# Side chains at the interface of a minibinder and a DUF7718 protein

The target was a bacterial DUF7718 domain-containing protein, possibly a single domain of it. Its site combined a helical face rich in aromatic residues with neighboring strands and a loop.

Target sequence: MKKDISFLYSLSSDLNDRLRVTATKKKGEISSFVVQYEAMIKDEWYGIVRYDTRHGFAHKDIIHANGRKDKQPLYFPNYSLAFTFAINDIKTLWRWYRYGYEKEMGVHE

Starting minibinder, 85 residues: MSAKEELRRLFEEYSSGRISADEAVRRLASILERMSDESASAEILEVLRLHVEVYSQQKERGFANPSYVTSLLALAAGVAEEMPN

The two are predicted to dock like this:
Amino acid sequence: MKKDISFLYSLSSDLNDRLRVTATKKKGEISSFVVQYEAMIKDEWYGIVRYDTRHGFAHKDIIHANGRKDKQPLYFPNYSLAFTFAINDIKTLWRWYRYGYEKEMGVHE
Amino acid sequence: MSAKEELRRLFEEYSSGRISADEAVRRLASILERMSDESASAEILEVLRLHVEVYSQQKERGFANPSYVTSLLALAAGVAEEMPN
Repeated sequence: MKKDISFLYSLSSDLNDRLRVTATKKKGEISSFVVQYEAMIKDEWYGIVRYDTRHGFAHKDIIHANGRKDKQPLYFPNYSLAFTFAINDIKTLWRWYRYGYEKEMGVHE
Repeated sequence: MSAKEELRRLFEEYSSGRISADEAVRRLASILERMSDESASAEILEVLRLHVEVYSQQKERGFANPSYVTSLLALAAGVAEEMPN
């Protein structure tokens, strides 16, 4: 039996930073997921860090302000470990991911 | 030399092409180990060190993307800039 998970989790008190989570479980195991950090910057939502399994393996994307993505394959023993890593990464480090993205948007000096 | 200065120098050396991705990650790992003695939040440093370990494991399997190293160094430098000293 498949079970779908979908939720948003607020990372900041001003609600400008959120963790987007979707996952499918099959027989109690994660078969696919998307875990994404999104930030409200200058009245628009931007995806900044995305973990997903879309191509049949877990990978992390750093999404740059110019749209370029840096991809890193993640080879955990199973998707549940990659999923837990992704959530913990974003919950812990979202401020620095946001800072890096804002710097790329032309907030110089 | 402070961790902030070490990370700035490391980023500059890597970005200019003077050192390899592997050397940059090894030096980052060393800097992160010393930062726990200099006041960084243990939780933040643990996650950063885990990123280094994950990259190294993927590199051993031939799948690490060197351009990701630039992003990892920028992340570590940003964390260090918010620390006292």

All structures and binding effects described here were inferred by computation, not observed in experiments.

The binder met the site with helix 3, helix 4 and the loop between them. Each candidate carried mutations made on the reference, meaning the best design up to that point.

## The binder's two helices and their connecting loop

Isoleucine in place of Glu82, in helix 4, made for a far worse predicted binder. The glutamate had rested against target Trp96, whereas the candidate could not be placed confidently on the target. This position may have needed a longer, polar side chain.

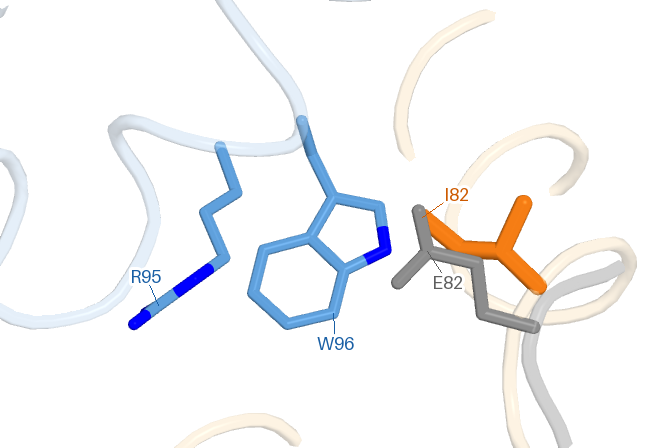
Isoleucine (new, orange) in place of Glu82 (old, gray), with target Arg95 and Trp96 in blue. Each close-up shows one of several predicted models, with close polar atoms joined by dashes; the text counts only contacts that most of the models share.

On this prediction, asparagine in place of His51 together with methionine in place of Gln58, both in helix 3, made binding much weaker. His51 had touched target Phe85 and hydrogen-bonded to target Asp89, while Gln58 had bonded to the backbone of target Tyr75, which methionine's side chain could hardly replicate. No reliable pose emerged, and the two effects could not be separated.

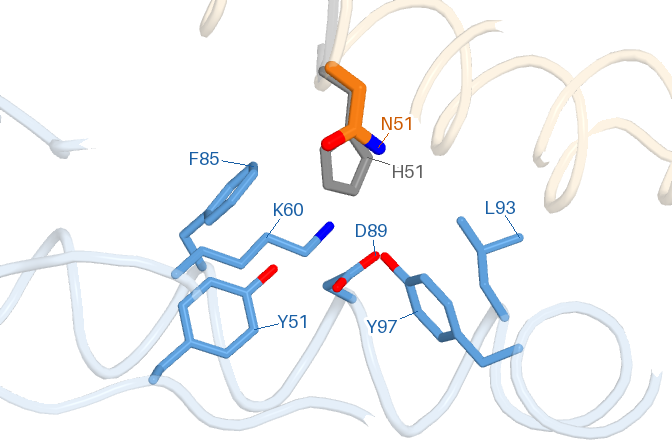
Asparagine in place of His51, overlaid on the earlier pose near target Phe85 and Asp89.

Phenylalanine in place of His51 was predicted to reduce affinity sharply compared with the reference. It kept a ring but could not supply the hydrogen bond to target Asp89, a plausible reason why the binder's position became uncertain.

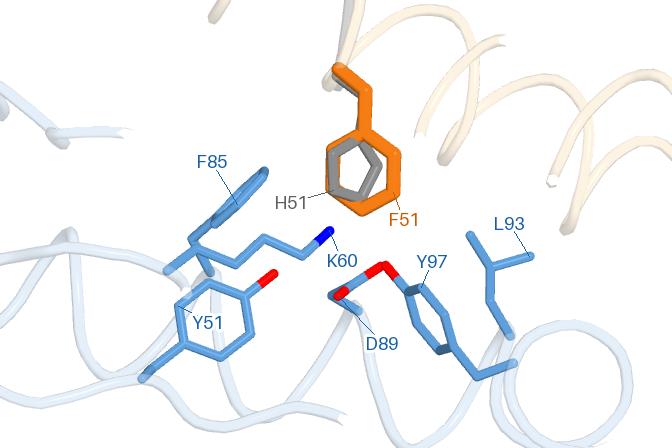
Phenylalanine in place of His51, superimposed on the earlier pose beside target Phe85, Asp89 and Leu93.

With phenylalanine in place of Ile44 and aspartate in place of Asn65, binding was expected to weaken greatly. Ile44, in helix 3, had leaned on target Trp96, and Asn65, in the loop, had hydrogen-bonded to target Lys71 and Gln72. The candidate had no dependable pose; the added bulk, the new charge or both could have been responsible.

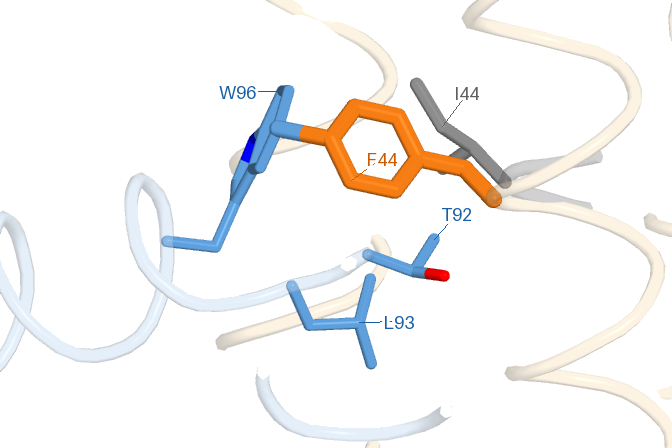
Phenylalanine in place of Ile44, with target Thr92, Leu93 and Trp96.

Asparagine in place of His51, now alone, led to a large loss of predicted affinity. No convincing complex formed, even with binder Gln58 intact. Since neither a small amide nor a nonpolar ring served, histidine probably offered both the shape to cover target Phe85 and the reach to bond with target Asp89.

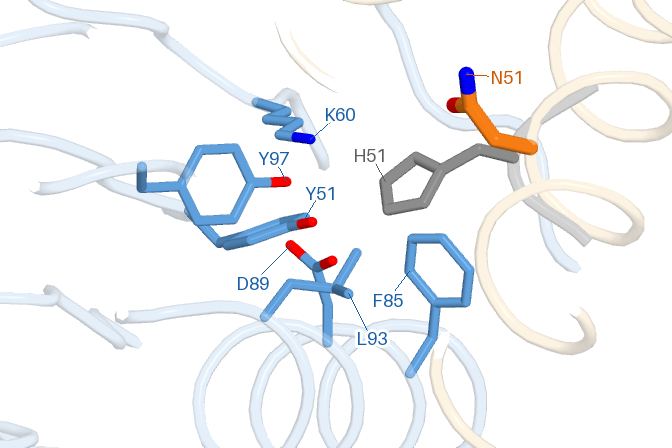
Asparagine alone in place of His51, laid onto the earlier pose near target Tyr51, Phe85 and Asp89.

A candidate with lysine in place of Tyr55 and methionine in place of Val79 was built from the reference and modelled as much the weaker binder. Tyr55, in helix 3, had only grazed target Gln72, while Val79, in helix 4, had sat against target Trp96. The pose was unresolved, and neither mutation could be blamed individually.

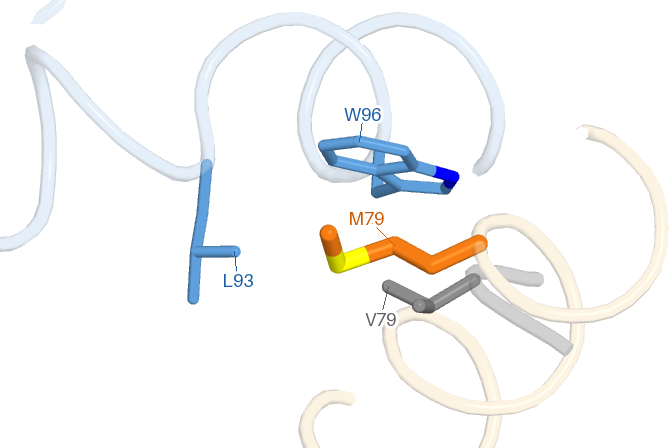
Methionine in place of Val79, overlaid on the earlier pose with target Leu93 and Trp96.

## Along the target's helical face

Leucine in place of Val79 made for a far poorer binder in the prediction. Valine's contact with target Trp96 gave way to an uncertain placement. Both side chains were hydrophobic, so leucine's greater length or different branching was the likelier problem.

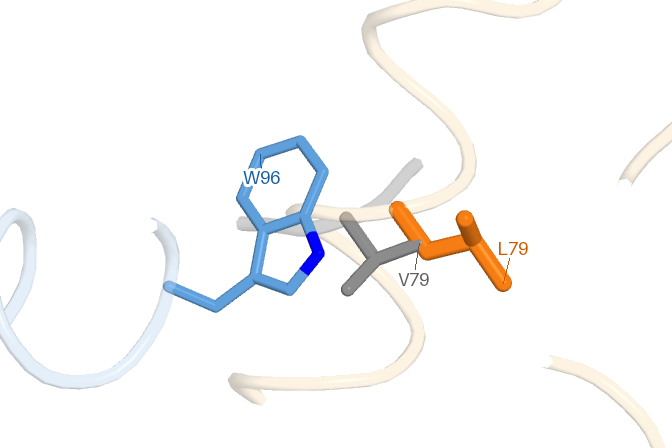
Leucine in place of Val79, beside target Trp96.

Lysine in place of Gly78, in helix 4, made computed binding weaker. Glycine's backbone had hydrogen-bonded to target Trp96; lysine instead lay against target Trp96 and Tyr99. The new packing apparently did not repay the loss of that close backbone approach.

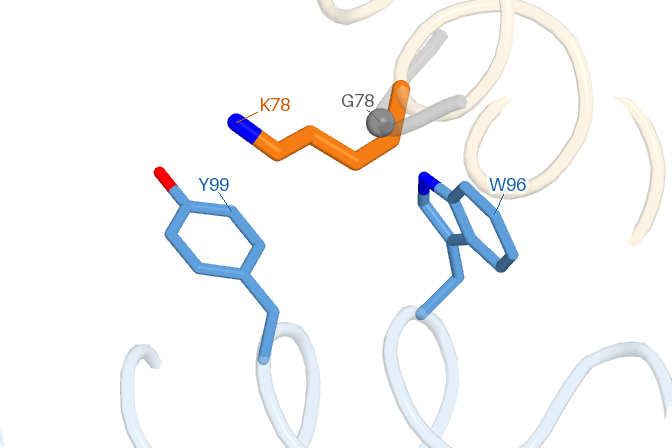
Lysine in place of Gly78, with target Trp96 and Tyr99.

Methionine in place of Val47, in helix 3, was predicted to enhance affinity greatly. Valine had reached target Thr92 and Leu93, and methionine kept both while extending to target Asn88 and Asp89. Its long, flexible chain probably covered the helical surface more fully. Binder Ser67 also gained contact with target Asp70. This candidate became the reference.

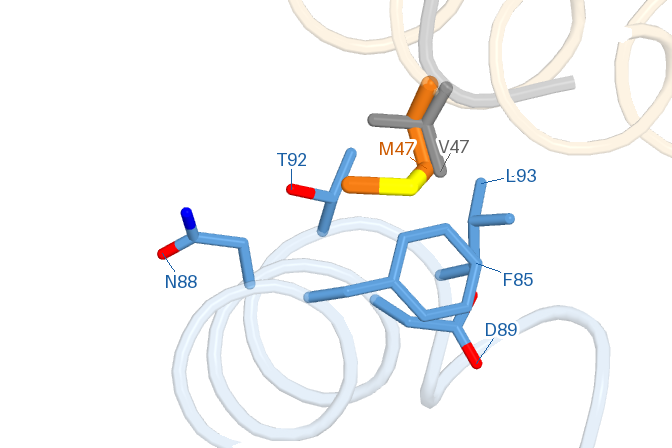
Methionine in place of Val47, with target Phe85, Asn88, Asp89, Thr92 and Leu93.

## The binder's loop and the surroundings of target Trp96

With methionine in place of Phe63, in the loop, binding was expected to persist about unchanged. Both residues touched target Pro73, although the backbone hydrogen bond to target Gln72 disappeared. Elsewhere, binder Tyr68 and Glu82 gained hydrogen bonds while Ser67 lost its contact, changes that may have balanced out. The reference kept Phe63.

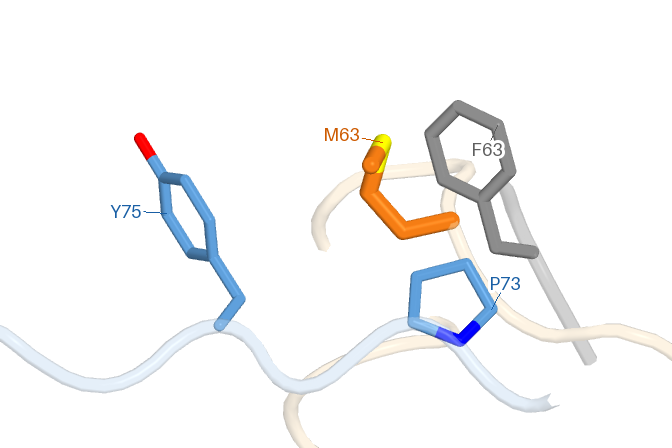
Methionine in place of Phe63, with target Pro73 and Tyr75.

Leucine in place of Ile44 brought a loss of predicted affinity. Both isomers lay against target Thr92 and Trp96, so the local contacts did not explain the result. Farther away, binder Ser67 lost touch with target Asp70.

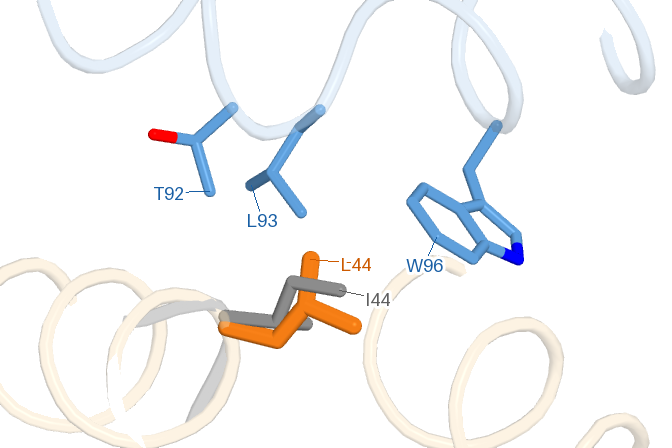
Leucine in place of Ile44, near target Thr92, Leu93 and Trp96.

A candidate with asparagine in place of Glu43 and isoleucine in place of Val79 was modelled as much the stronger binder. Position 43, in helix 3, only brushed target Thr92 before and after, and position 79 stayed against target Trp96. Binder Ile44 gained contact with target Leu93, while binder Ser67 and Glu82 gained hydrogen bonds to target Gln72 and Trp96, respectively. Isoleucine may have added useful bulk while keeping valine's branching at the beta carbon, but neither mutation was tested alone. Both were carried forward with Met47 as the new reference.

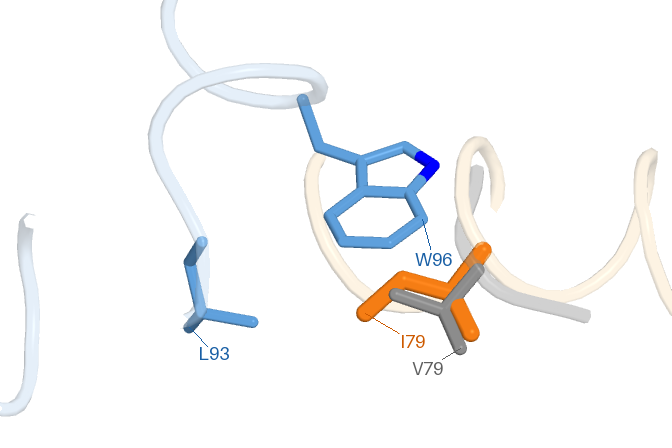
Isoleucine in place of Val79, with target Leu93 and Trp96.

Lysine in place of Phe63 combined with alanine in place of Gly78 made for a far worse predicted binder. In this reference, Phe63 had rested on target Tyr75 and Gly78 had bonded to target Trp96; neither replacement held a lasting contact. The binder shifted, its Met47 leaving target Leu93 and its Val54 leaving target Phe76 and Phe85. Either mutation might have caused the movement.

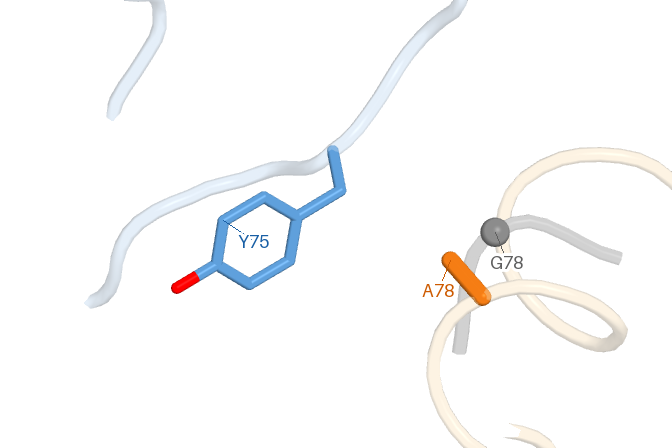
Alanine in place of Gly78, with the old binder laid onto the new pose and target Tyr75 drawn.

## Across the target's strands, loop and helix

On this prediction, histidine in place of Ser71, in helix 4, made binding much weaker. Histidine kept serine's contact with target Ile62 and also reached target Tyr97. However, binder Val54 parted from target Phe76, and binder Ser67 lost its bond to target Gln72, suggesting that the larger side chain disturbed the fit elsewhere.

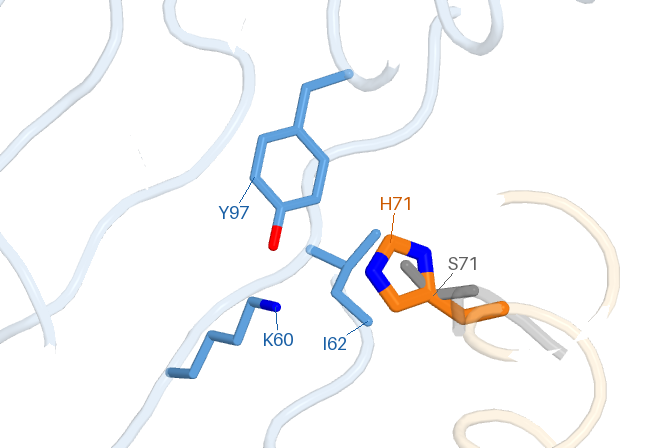
Histidine in place of Ser71, with target Lys60, Ile62 and Tyr97.

Lysine in place of Phe63, on its own, was predicted to reduce affinity severely. Packing against target Tyr75 vanished, lysine found no stable partner, and the binder adopted a different pose. Given the earlier tolerance of methionine, the position seemed to need nonpolar character more than a ring.

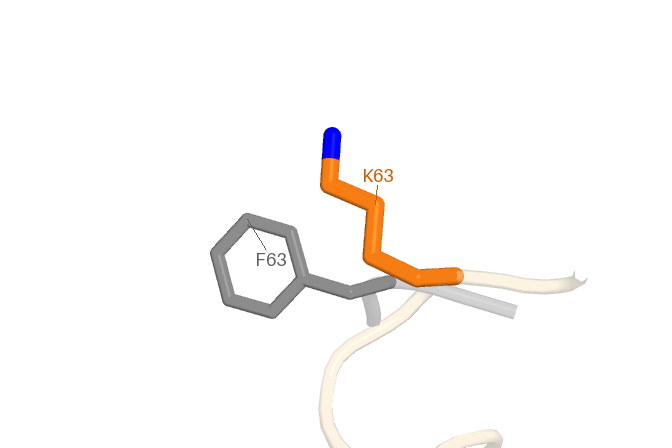
Lysine in place of Phe63, with the old binder laid onto the new pose and no target residue near enough to draw.

With tyrosine in place of Ile79, binding was expected to weaken greatly. Tyrosine still touched target Trp96, but binder Ser67 lost its hydrogen bond to target Gln72. Together with the other substitutions here, this suggested a space suited to compact, beta-branched side chains.

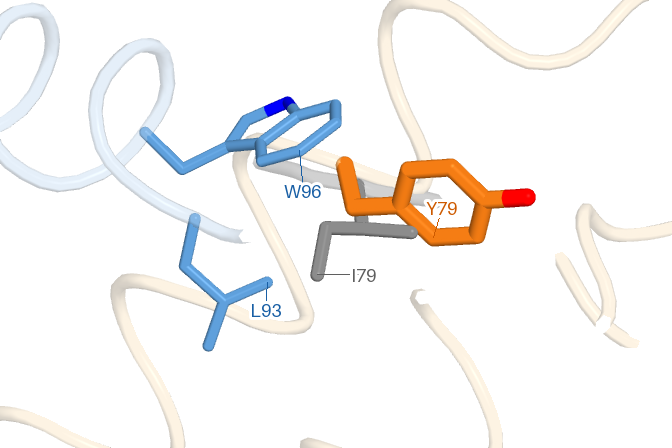
Tyrosine in place of Ile79, beside target Leu93 and Trp96.

Alanine in place of Arg61, in helix 3, gave a loss of predicted affinity. Alanine still met target Tyr75, and binder Gln58 gained contact with target Pro73, but a methyl group probably covered less of the tyrosine ring than arginine's long chain had.

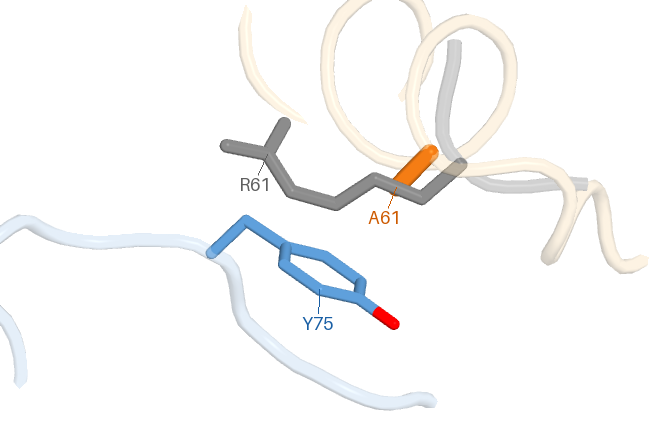
Alanine in place of Arg61, with target Tyr75.

## The interface as a whole

The best design carried Asn43, Met47 and Ile79, and was predicted to bind far better than the start, with a confidently modelled interface.

Its sequence: MSAKEELRRLFEEYSSGRISADEAVRRLASILERMSDESASANILEMLRLHVEVYSQQKERGFANPSYVTSLLALAAGIAEEMPN

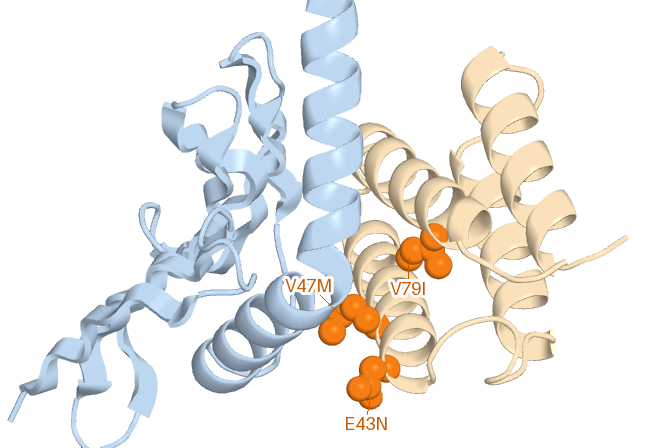
The whole final complex, with the target pale blue, the binder pale orange and side chains differing from the start as orange spheres.

The predictions favored a binder whose helix 3 laid isoleucine at 44, a long methionine at 47, and Leu50 and Val54 along the target's helical face, with histidine at 51 hydrogen-bonding to target Asp89. Around target Trp96, they favored glycine at binder position 78, a beta-branched residue at 79 and glutamate at 82, which in the best design also formed a salt bridge with target Arg95.

Toward the target's loop and strands, the preferred binder had a long arginine at 61, a sizable nonpolar residue at 63 and a small serine at 71, with Gln58, Asn65 and Ser67 supplying hydrogen bonds. The binder changes to avoid, on these predictions, were asparagine or phenylalanine at 51, lysine at 63 or 78, leucine at 44, leucine or tyrosine at 79, alanine at 61, histidine at 71 and isoleucine at 82. Reaching more target residues appeared to help only when the rest of the interface stayed seated.